# Side-chain changes in a minibinder against an Algoriphagus copper-binding protein

The target was a four-helix bundle copper-binding protein from Algoriphagus.

Target sequence: MNTVNKITSSLIESCELCIDACVRCIDSCKGKPGMADCIKYCERCVDSCKDCIAANESSSLDRAVAMQHCVDACYNCAKECEKHEHDACIKCAEACRACIAECEMMLA

Starting minibinder sequence: MSEEEEEREELKKAFLVVLPVMILKKRGYSEEEIERIKEKMIKAIEEMDDEEVKRAIREAREELREMDQ

Folding the sequences together gives this model.
């Protein structure tokens, strides 16, 4: 395994980490008052990240659609999660913003 | 040009089709109008240089965010 593979994160890896963080955030927020929006945005973010992963071997048009939907969902999720001081929300917002950054770097 | 660079270039041009289509859908254009415009856009994009492509993507994303919800 060469050094380049160790340093570089892929969009797929970022989406997988984002899914994991959002799922943990949903579980942490269930049953807590005032967290309905956070759960909603995390659920949408999970769906969008899964679609982005699934589109990886699709046409460039399908990949772009999935990536843009993922960027939008991650943005909304991060904005909502950053309103909260819960550890799971903080980690979820960080994962969402990292996923956005990875999508933007692919276009740089 | 490496295979990775070709994929990135293809992806950038795909965004220049996808983003305007998303904008047009939000503005209420019909599927027939969108498809006609899409065909023209694909041809125009082939003549754009890298800086024009990057600028157009940025502008389309800004418009989408302003139209959000």
């Amino acid at each position: 395994m060469n050094t380049v593979n160790k340093i570089t994160s892929s969009l797929i890896e970022s989406c997988e980490l984002c899914i994991d963080a959002c799922v943990r955030c949903i579980d942490s927020c269930k049953g807590k008052p005032g967290m309905a929006d956070c759960i909603k945005y995390c659920e949408r973010c999970v769906d969008s990240c899964k679609d982005c992963i699934a589109a990886n071997e699709s046409s460039s048009l399908d990949r772009a659609v999935a990536m843009q939907h993922c960027v939008d969902a991650c943005y909304n999720c991060a904005k909502e999660c950053e309103k909260h001081e819960h550890d799971a929300c903080i980690k979820c917002a960080e994962a969402c913003r990292a996923c956005i950054a990875e999508c933007e770097m692919m276009l740089a | 040009m490496s295979e990775e660079e070709e994929e990135r270039e293809e992806l950038k041009k795909a965004f220049l089709v996808v983003l305007p289509v998303m904008i047009l859908k939000k503005r209420g254009y019909s599927e027939e109008e969108i498809e006609r415009i899409k065909e023209k856009m694909i041809k125009a994009i082939e003549e754009m240089d890298d800086e024009e492509v990057k600028r157009a993507i940025r502008e389309a994303r800004e418009e989408l965010r302003e139209m959000d919800q």

All structures and binding outcomes were computed, and none was checked by experiment.

## Helices 2 and 3

The first design placed alanine in place of the binder's Ile45 and leucine in place of Val53, and predicted affinity improved greatly. Neither position touched the target steadily before or after. Elsewhere, binder Glu4 reached target Thr3, Glu7 formed a salt bridge with target Arg63, and Arg8 hydrogen-bonded to the backbone of target Ala108. The effect may have passed through the binder's own packing. This became the working design.

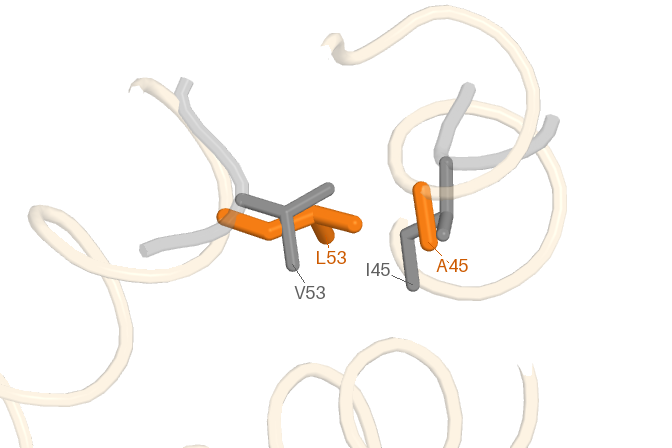
Ala45 and Leu53, with no target residue near enough to draw; close-ups show old side chains in gray, new ones in orange and target residues in blue. In every panel, a dashed line is a polar contact in that particular model; the description keeps to bonds found in a majority of the models.

## Helix 1 and the adjoining face of helix 3

With tyrosine in place of both Leu11 and Ala14, the complex was predicted to form much less readily, and no reliable pose emerged. Leu11 had rested on target Met67, Met106 and Leu107, and Ala14 on target Ser60 and Leu61. Two aromatic rings may have overfilled these sites.

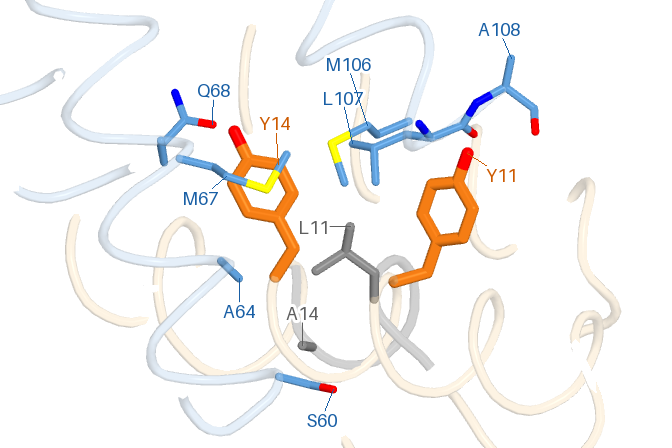
Tyr11 and Tyr14 overlaid on the earlier pose, near target Ser60, Met67, Met106 and Leu107.

Introducing glutamine in place of Arg8, leucine in place of Phe15 and alanine in place of Arg65 sharply lowered predicted binding, leaving the binder's position uncertain. Arg8 had bonded to the backbone of target Met105 and Ala108, Phe15 had covered target Ala64, Met67, Gln68 and Leu107, and Arg65 had lain against target Tyr75. Shorter side chains could have weakened any of these contacts.

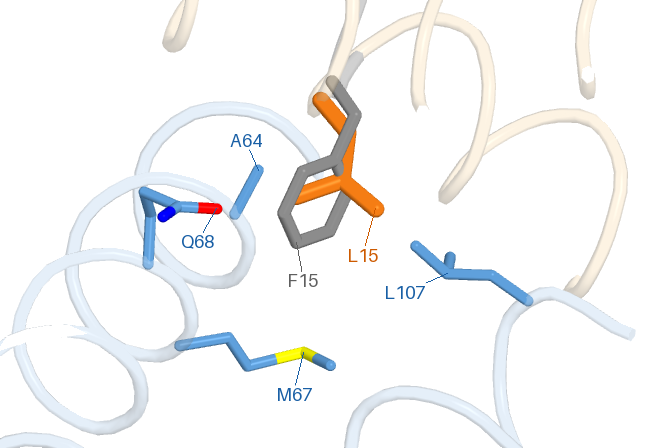
Leu15 overlaid on the earlier pose, with target Ala64, Met67, Gln68 and Leu107.

Methionine in place of Arg8, with phenylalanine in place of Arg61, greatly weakened predicted affinity and gave no dependable model. Neither new side chain could make the arginines' hydrogen bonds, to the target's C-terminal backbone and Gln68 respectively.

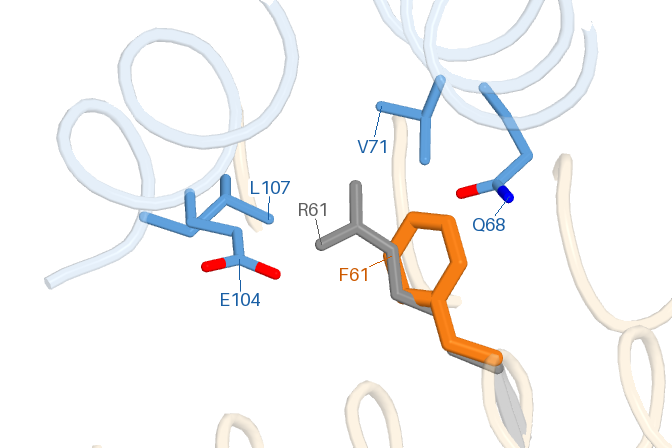
Phe61 overlaid on the earlier pose, near target Gln68, Val71, Glu104 and Leu107.

When the same two changes were joined by leucine in place of Met41, the complex was again predicted to form far less readily, without a settled pose. Met41 had no lasting target contact, and replacing it did not compensate.

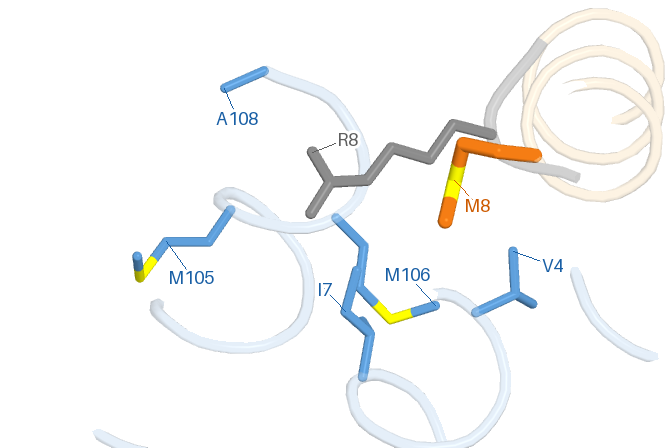
Met8 with target Val4, Ile7, Met105, Met106 and Ala108.

Introducing leucine in place of both Val18 and Met22 lowered predicted binding steeply, and the binder could not be placed reliably. Val18 had touched target Leu61, Ala64 and Val65, and Met22 target Val65, Gln68 and His69. Both sites stayed hydrophobic, so shape was perhaps the difficulty.

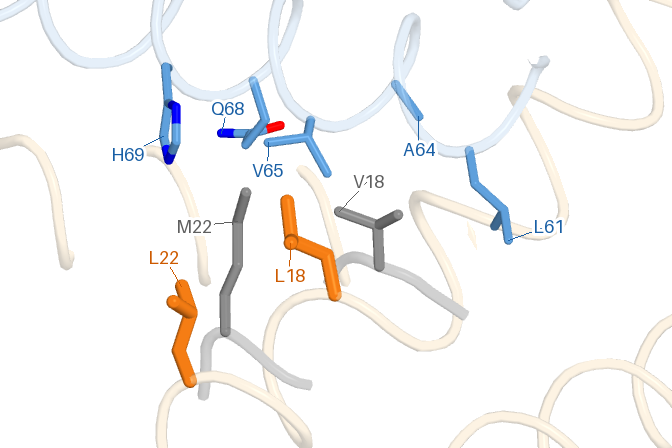
Leu18 and Leu22 overlaid on the earlier pose, near target Leu61, Ala64, Val65 and Gln68.

Methionine in place of Arg8, histidine in place of Phe15 and phenylalanine in place of Arg65 greatly weakened predicted affinity, with no trustworthy pose. Histidine's polar ring may have suited the surface around target Met67 and Leu107 poorly, although both arginines' contacts were also at stake.

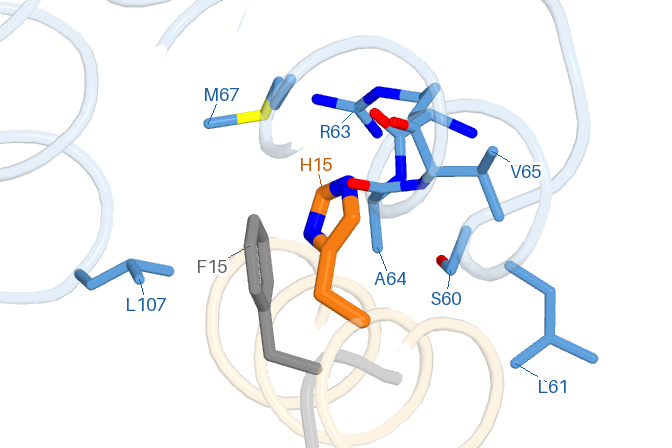
His15 overlaid on the earlier pose, near target Ala64, Met67 and Leu107.

With arginine in place of Lys12, alanine in place of Lys38 and phenylalanine in place of Arg61, the complex was predicted to form much less readily. Arg12 retained lysine's contacts with target Leu107 and Ala108, while Phe61 traded the bond to target Gln68 for packing on target Leu107. Target Leu61 lost its contacts with binder Ala14 and Val17, and its faint one with position 38. The Glu7 salt bridge also disappeared, and these losses apparently outweighed gains elsewhere.

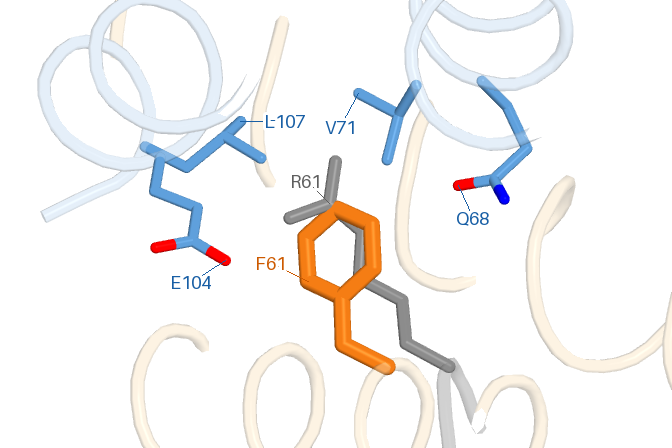
Phe61 with target Gln68, Val71, Glu104 and Leu107.

Introducing serine in place of Phe15 and methionine in place of Val17 sharply lowered predicted binding and left the pose unresolved. Small, polar serine could hardly cover the ring's patch, and methionine altered the side chain facing target Leu61.

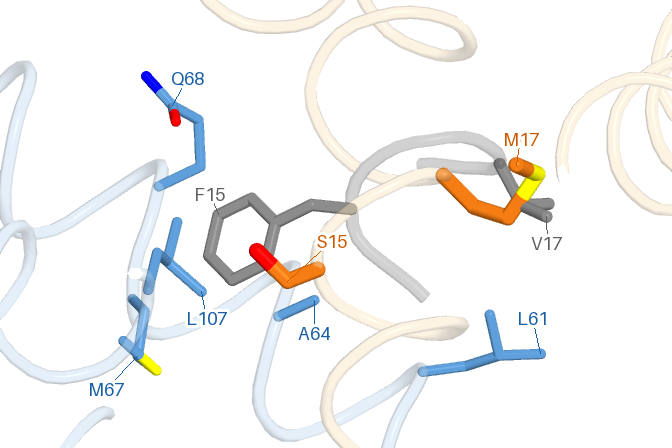
Ser15 and Met17 overlaid on the earlier pose, near target Leu61, Met67 and Leu107.

Phenylalanine in place of Lys38, with glycine in place of Arg65, greatly weakened predicted affinity and yielded no convincing complex. Lys38 had only grazed target Leu61. Glycine removed the side chain lying on target Tyr75 and may also have loosened helix 3.

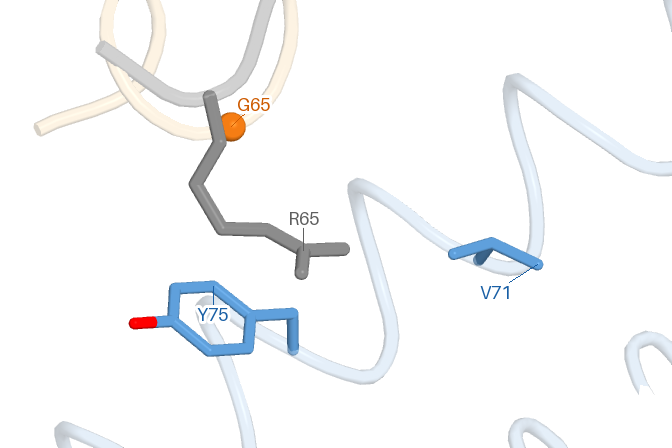
Gly65 overlaid on the earlier pose, with target Val71 and Tyr75.

With glycine in place of Leu11 and tyrosine in place of Arg65, the complex was predicted to form far less readily, in no well-defined orientation. Glycine offered no side chain to target Met67, Met106 and Leu107, a plausible cause, though tyrosine's effect beside target Tyr75 could not be separated.

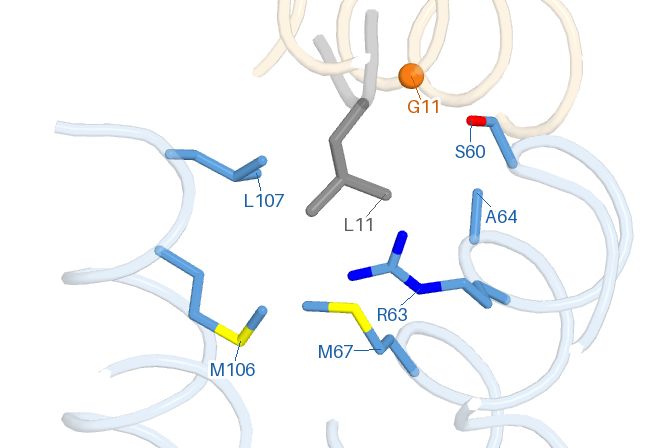
Gly11 overlaid on the earlier pose, near target Met67, Met106 and Leu107.

## Position 61 and the binder's N-terminal turns

Introducing arginine in place of Lys12 and glutamine in place of Arg61 raised predicted binding. Arg12 still lay against target Leu107, though without lysine's backbone bonds, and Gln61 kept the hydrogen bond to target Gln68, which evidently needed no charge. Binder Lys54 gained contact with target Ala108 and Leu64 with target Gln68, perhaps offsetting the loss of the Glu7 salt bridge. Both changes entered the working design.

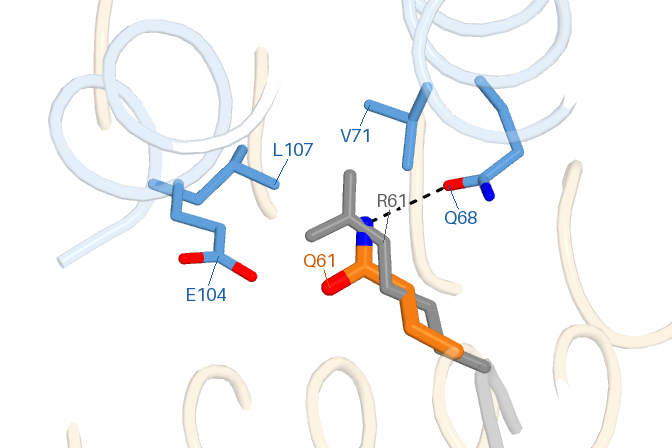
Gln61 with target Gln68, Val71, Glu104 and Leu107.

Methionine in place of Arg8, with phenylalanine in place of Gln61, greatly weakened predicted affinity. As before, this pair gave up hydrogen bonds to the target's C-terminal backbone and Gln68 without producing a reliable pose.

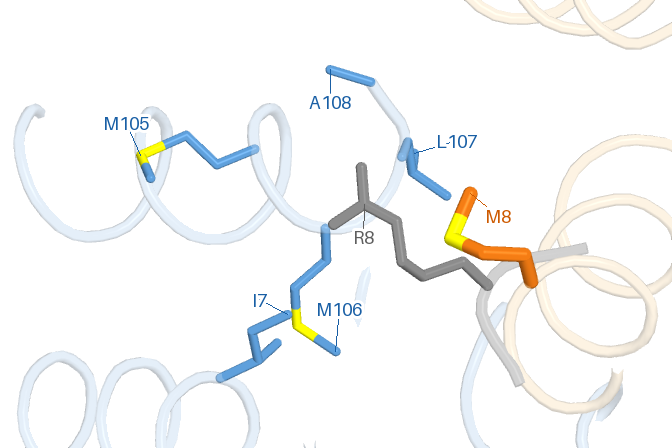
Met8 overlaid on the earlier pose, near target Met105, Met106 and Ala108.

With leucine in place of Glu9 and phenylalanine in place of Gln61, the complex was predicted to form about as readily. The binder shifted, and Phe61 exchanged the bond to target Gln68 for packing against target Val71, Ile100, Cys103 and Glu104. Position 9 made no steady contact either way. Binder Glu7 and Leu11 reached target Ser60, while Ala14 left it and Val17 left target Leu61. Gains and losses seemed to balance, and the working design was unchanged.

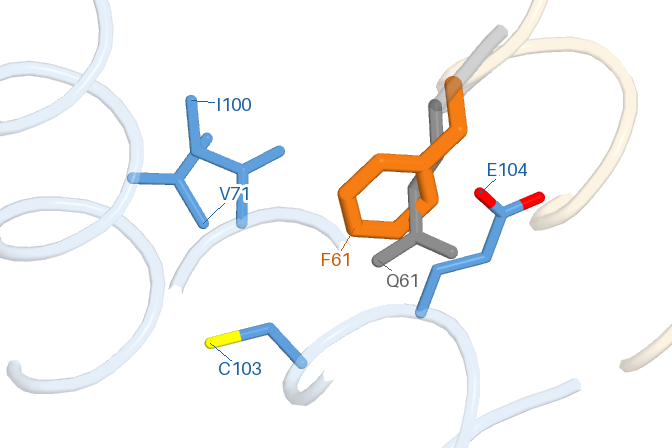
Phe61 near target Val71, Ile100, Cys103 and Glu104, with the old binder overlaid on the new pose.

Introducing tyrosine in place of Glu4 and leucine in place of Val18 lowered predicted binding sharply. Glu4 had touched target Thr3 and Ile7, whereas tyrosine only brushed target Met106. Leu18 kept valine's partners, target Ala64 and Val65, but binder Met22 lost target Val65 and His69, and Leu11 lost target Leu107. The larger residue at 18 may have displaced its neighbours.

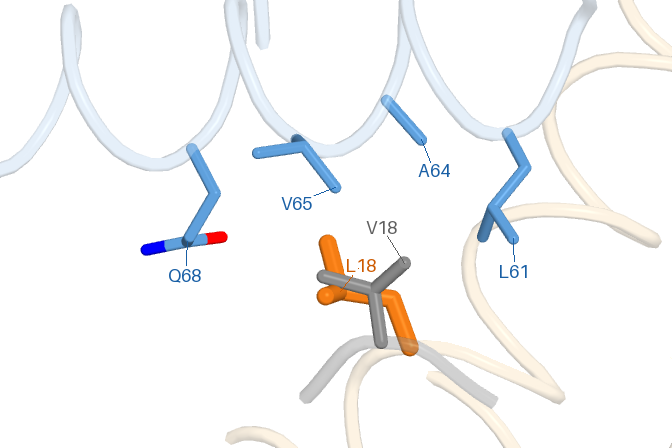
Leu18 with target Leu61, Ala64, Val65 and Gln68.

Methionine in place of Arg8, leucine in place of Glu9 and phenylalanine in place of Gln61 improved predicted affinity. The pose shifted, with Phe61 again against target Val71, Ile100, Cys103 and Glu104. Met8 replaced arginine's backbone bonds with hydrophobic packing on target Met106. Binder Leu11 gained target Ser60 and Ala64, while Ala14, Val17 and Val18 gave up some contacts. All three changes entered the working design.

The earlier pairs showed how these changes depended on one another. Adding Met8 turned the neutral combination of Leu9 and Phe61 into a predicted gain, whereas Met8 and Phe61 without Leu9 had fared very poorly. Leu9 had no steady target contact, so the contacts did not explain its importance.

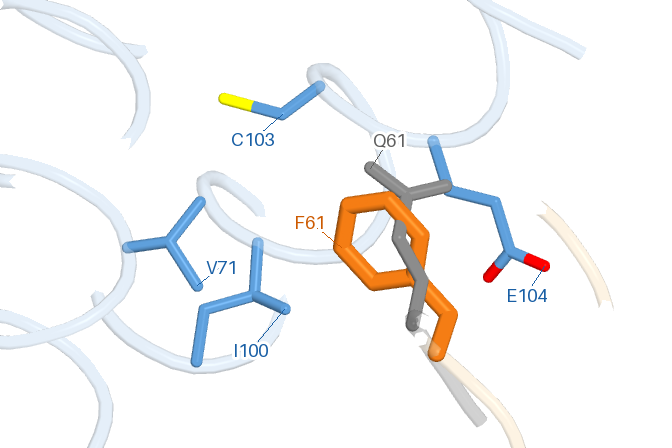
Phe61 in the design with Met8 and Leu9, near target Val71, Ile100, Cys103 and Glu104, with the old binder overlaid on the new pose.

## The rim of the interface and helix 3

With arginine in place of Glu4, aspartate in place of Lys54 and methionine in place of Leu64, the complex was predicted to form much less readily. Arg4 touched target Val4 instead of bonding to target Asn2, and Met64 added target Val71 to its contact with target Tyr75. Asp54 scarcely reached target Ala108, where lysine had packed. Binder Arg58 lost its bond to that residue, and Lys26 left target Tyr75. Aspartate may have been repelled by the target's terminal carboxylate.

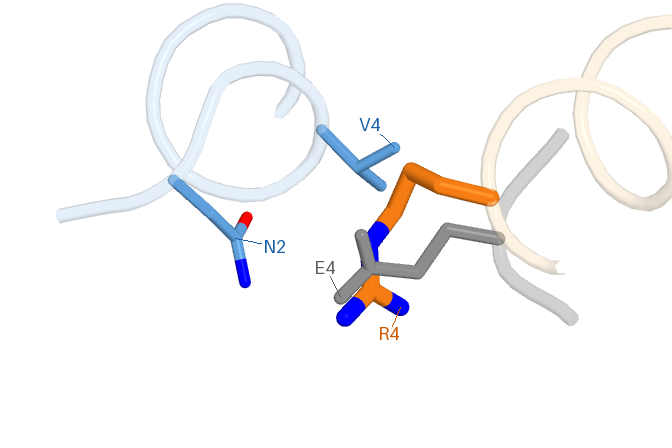
Arg4 with target Asn2 and Val4.

Introducing leucine in place of Phe61 and threonine in place of Arg65 steeply lowered predicted binding, and no credible pose remained. Leucine probably covered less of the patch around target Val71 and Ile100, and threonine could not reproduce arginine's salt bridge with target Glu104.

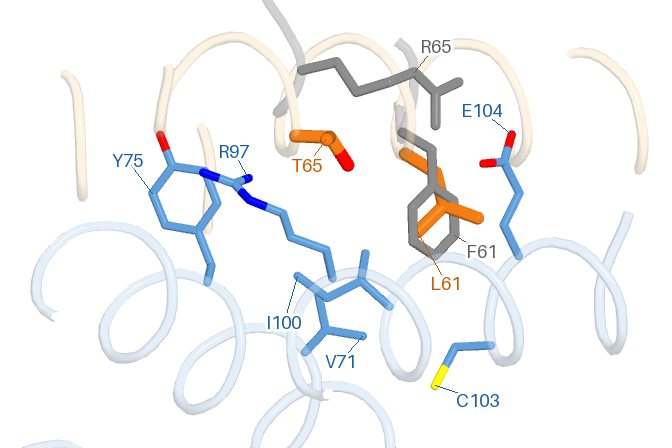
Leu61 and Thr65 overlaid on the earlier pose, near target Val71, Ile100, Cys103 and Glu104.

Arginine in place of Glu4, with asparagine in place of Glu10, left predicted affinity about the same, and the working design stood. The bond to target Asn2 was lost, and position 10 only skimmed target Ser60 in both forms. This tolerance suggested that the earlier loss with Arg4 owed more to Asp54 or Met64.

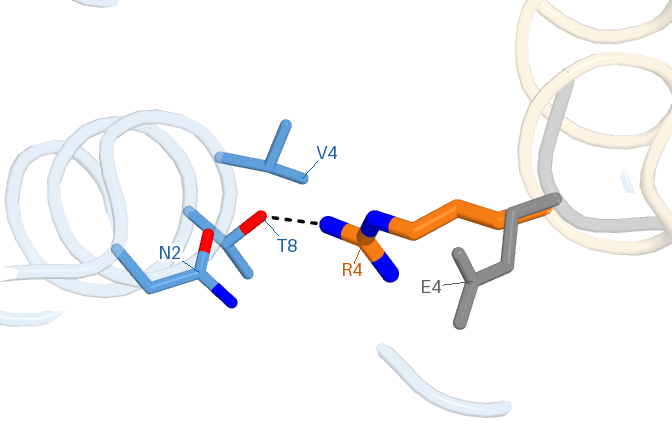
Arg4 near target Asn2, Val4 and Thr8.

## What the target asked of a binder

The best design carried Met8, Leu9, Arg12, Ala45, Leu53 and Phe61. It was predicted to bind far better than the starting design, through a confidently modelled interface.

Final sequence: MSEEEEEMLELRKAFLVVLPVMILKKRGYSEEEIERIKEKMIKAAEEMDDEELKRAIREAFEELREMDQ

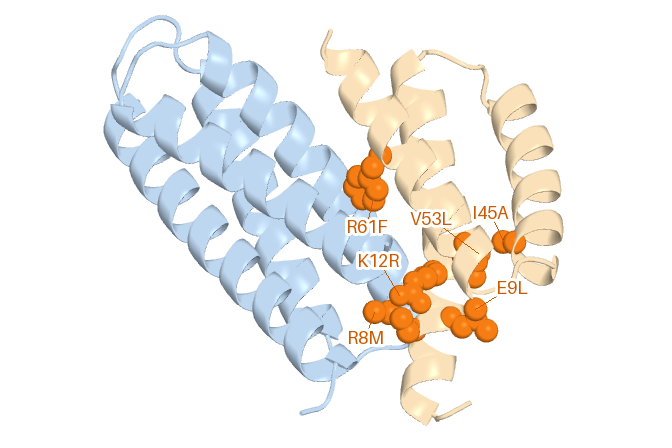
The final complex, with the target pale blue, the binder pale orange and side chains differing from the start as orange spheres.

The predictions favored a hydrophobic centre on binder helix 1, with Leu11 and Phe15 covering target Ala64, Met67 and Leu107, flanked by small residues at 14 and 18 and methionine at 22. Phe61 on helix 3 covered a second patch, at target Val71, Ile100, Cys103 and Glu104, but was favored only together with Leu9 and with Met8 against target Met106.

Long, charged side chains suited the rim. Binder Arg12, Lys54 and Arg58 met the target's last two residues, while Arg65, Lys26 and Asp68 formed salt bridges with target Glu104, Asp72 and Arg97 respectively. Positions 4 and 10 appeared tolerant of polar replacements.

The predictions disfavored designs that replaced Leu11, Phe15 or Arg65, enlarged Ala14 or Val18, or put an acid at 54. Each of these changes came with others, so the cautions applied most firmly to the combinations tried.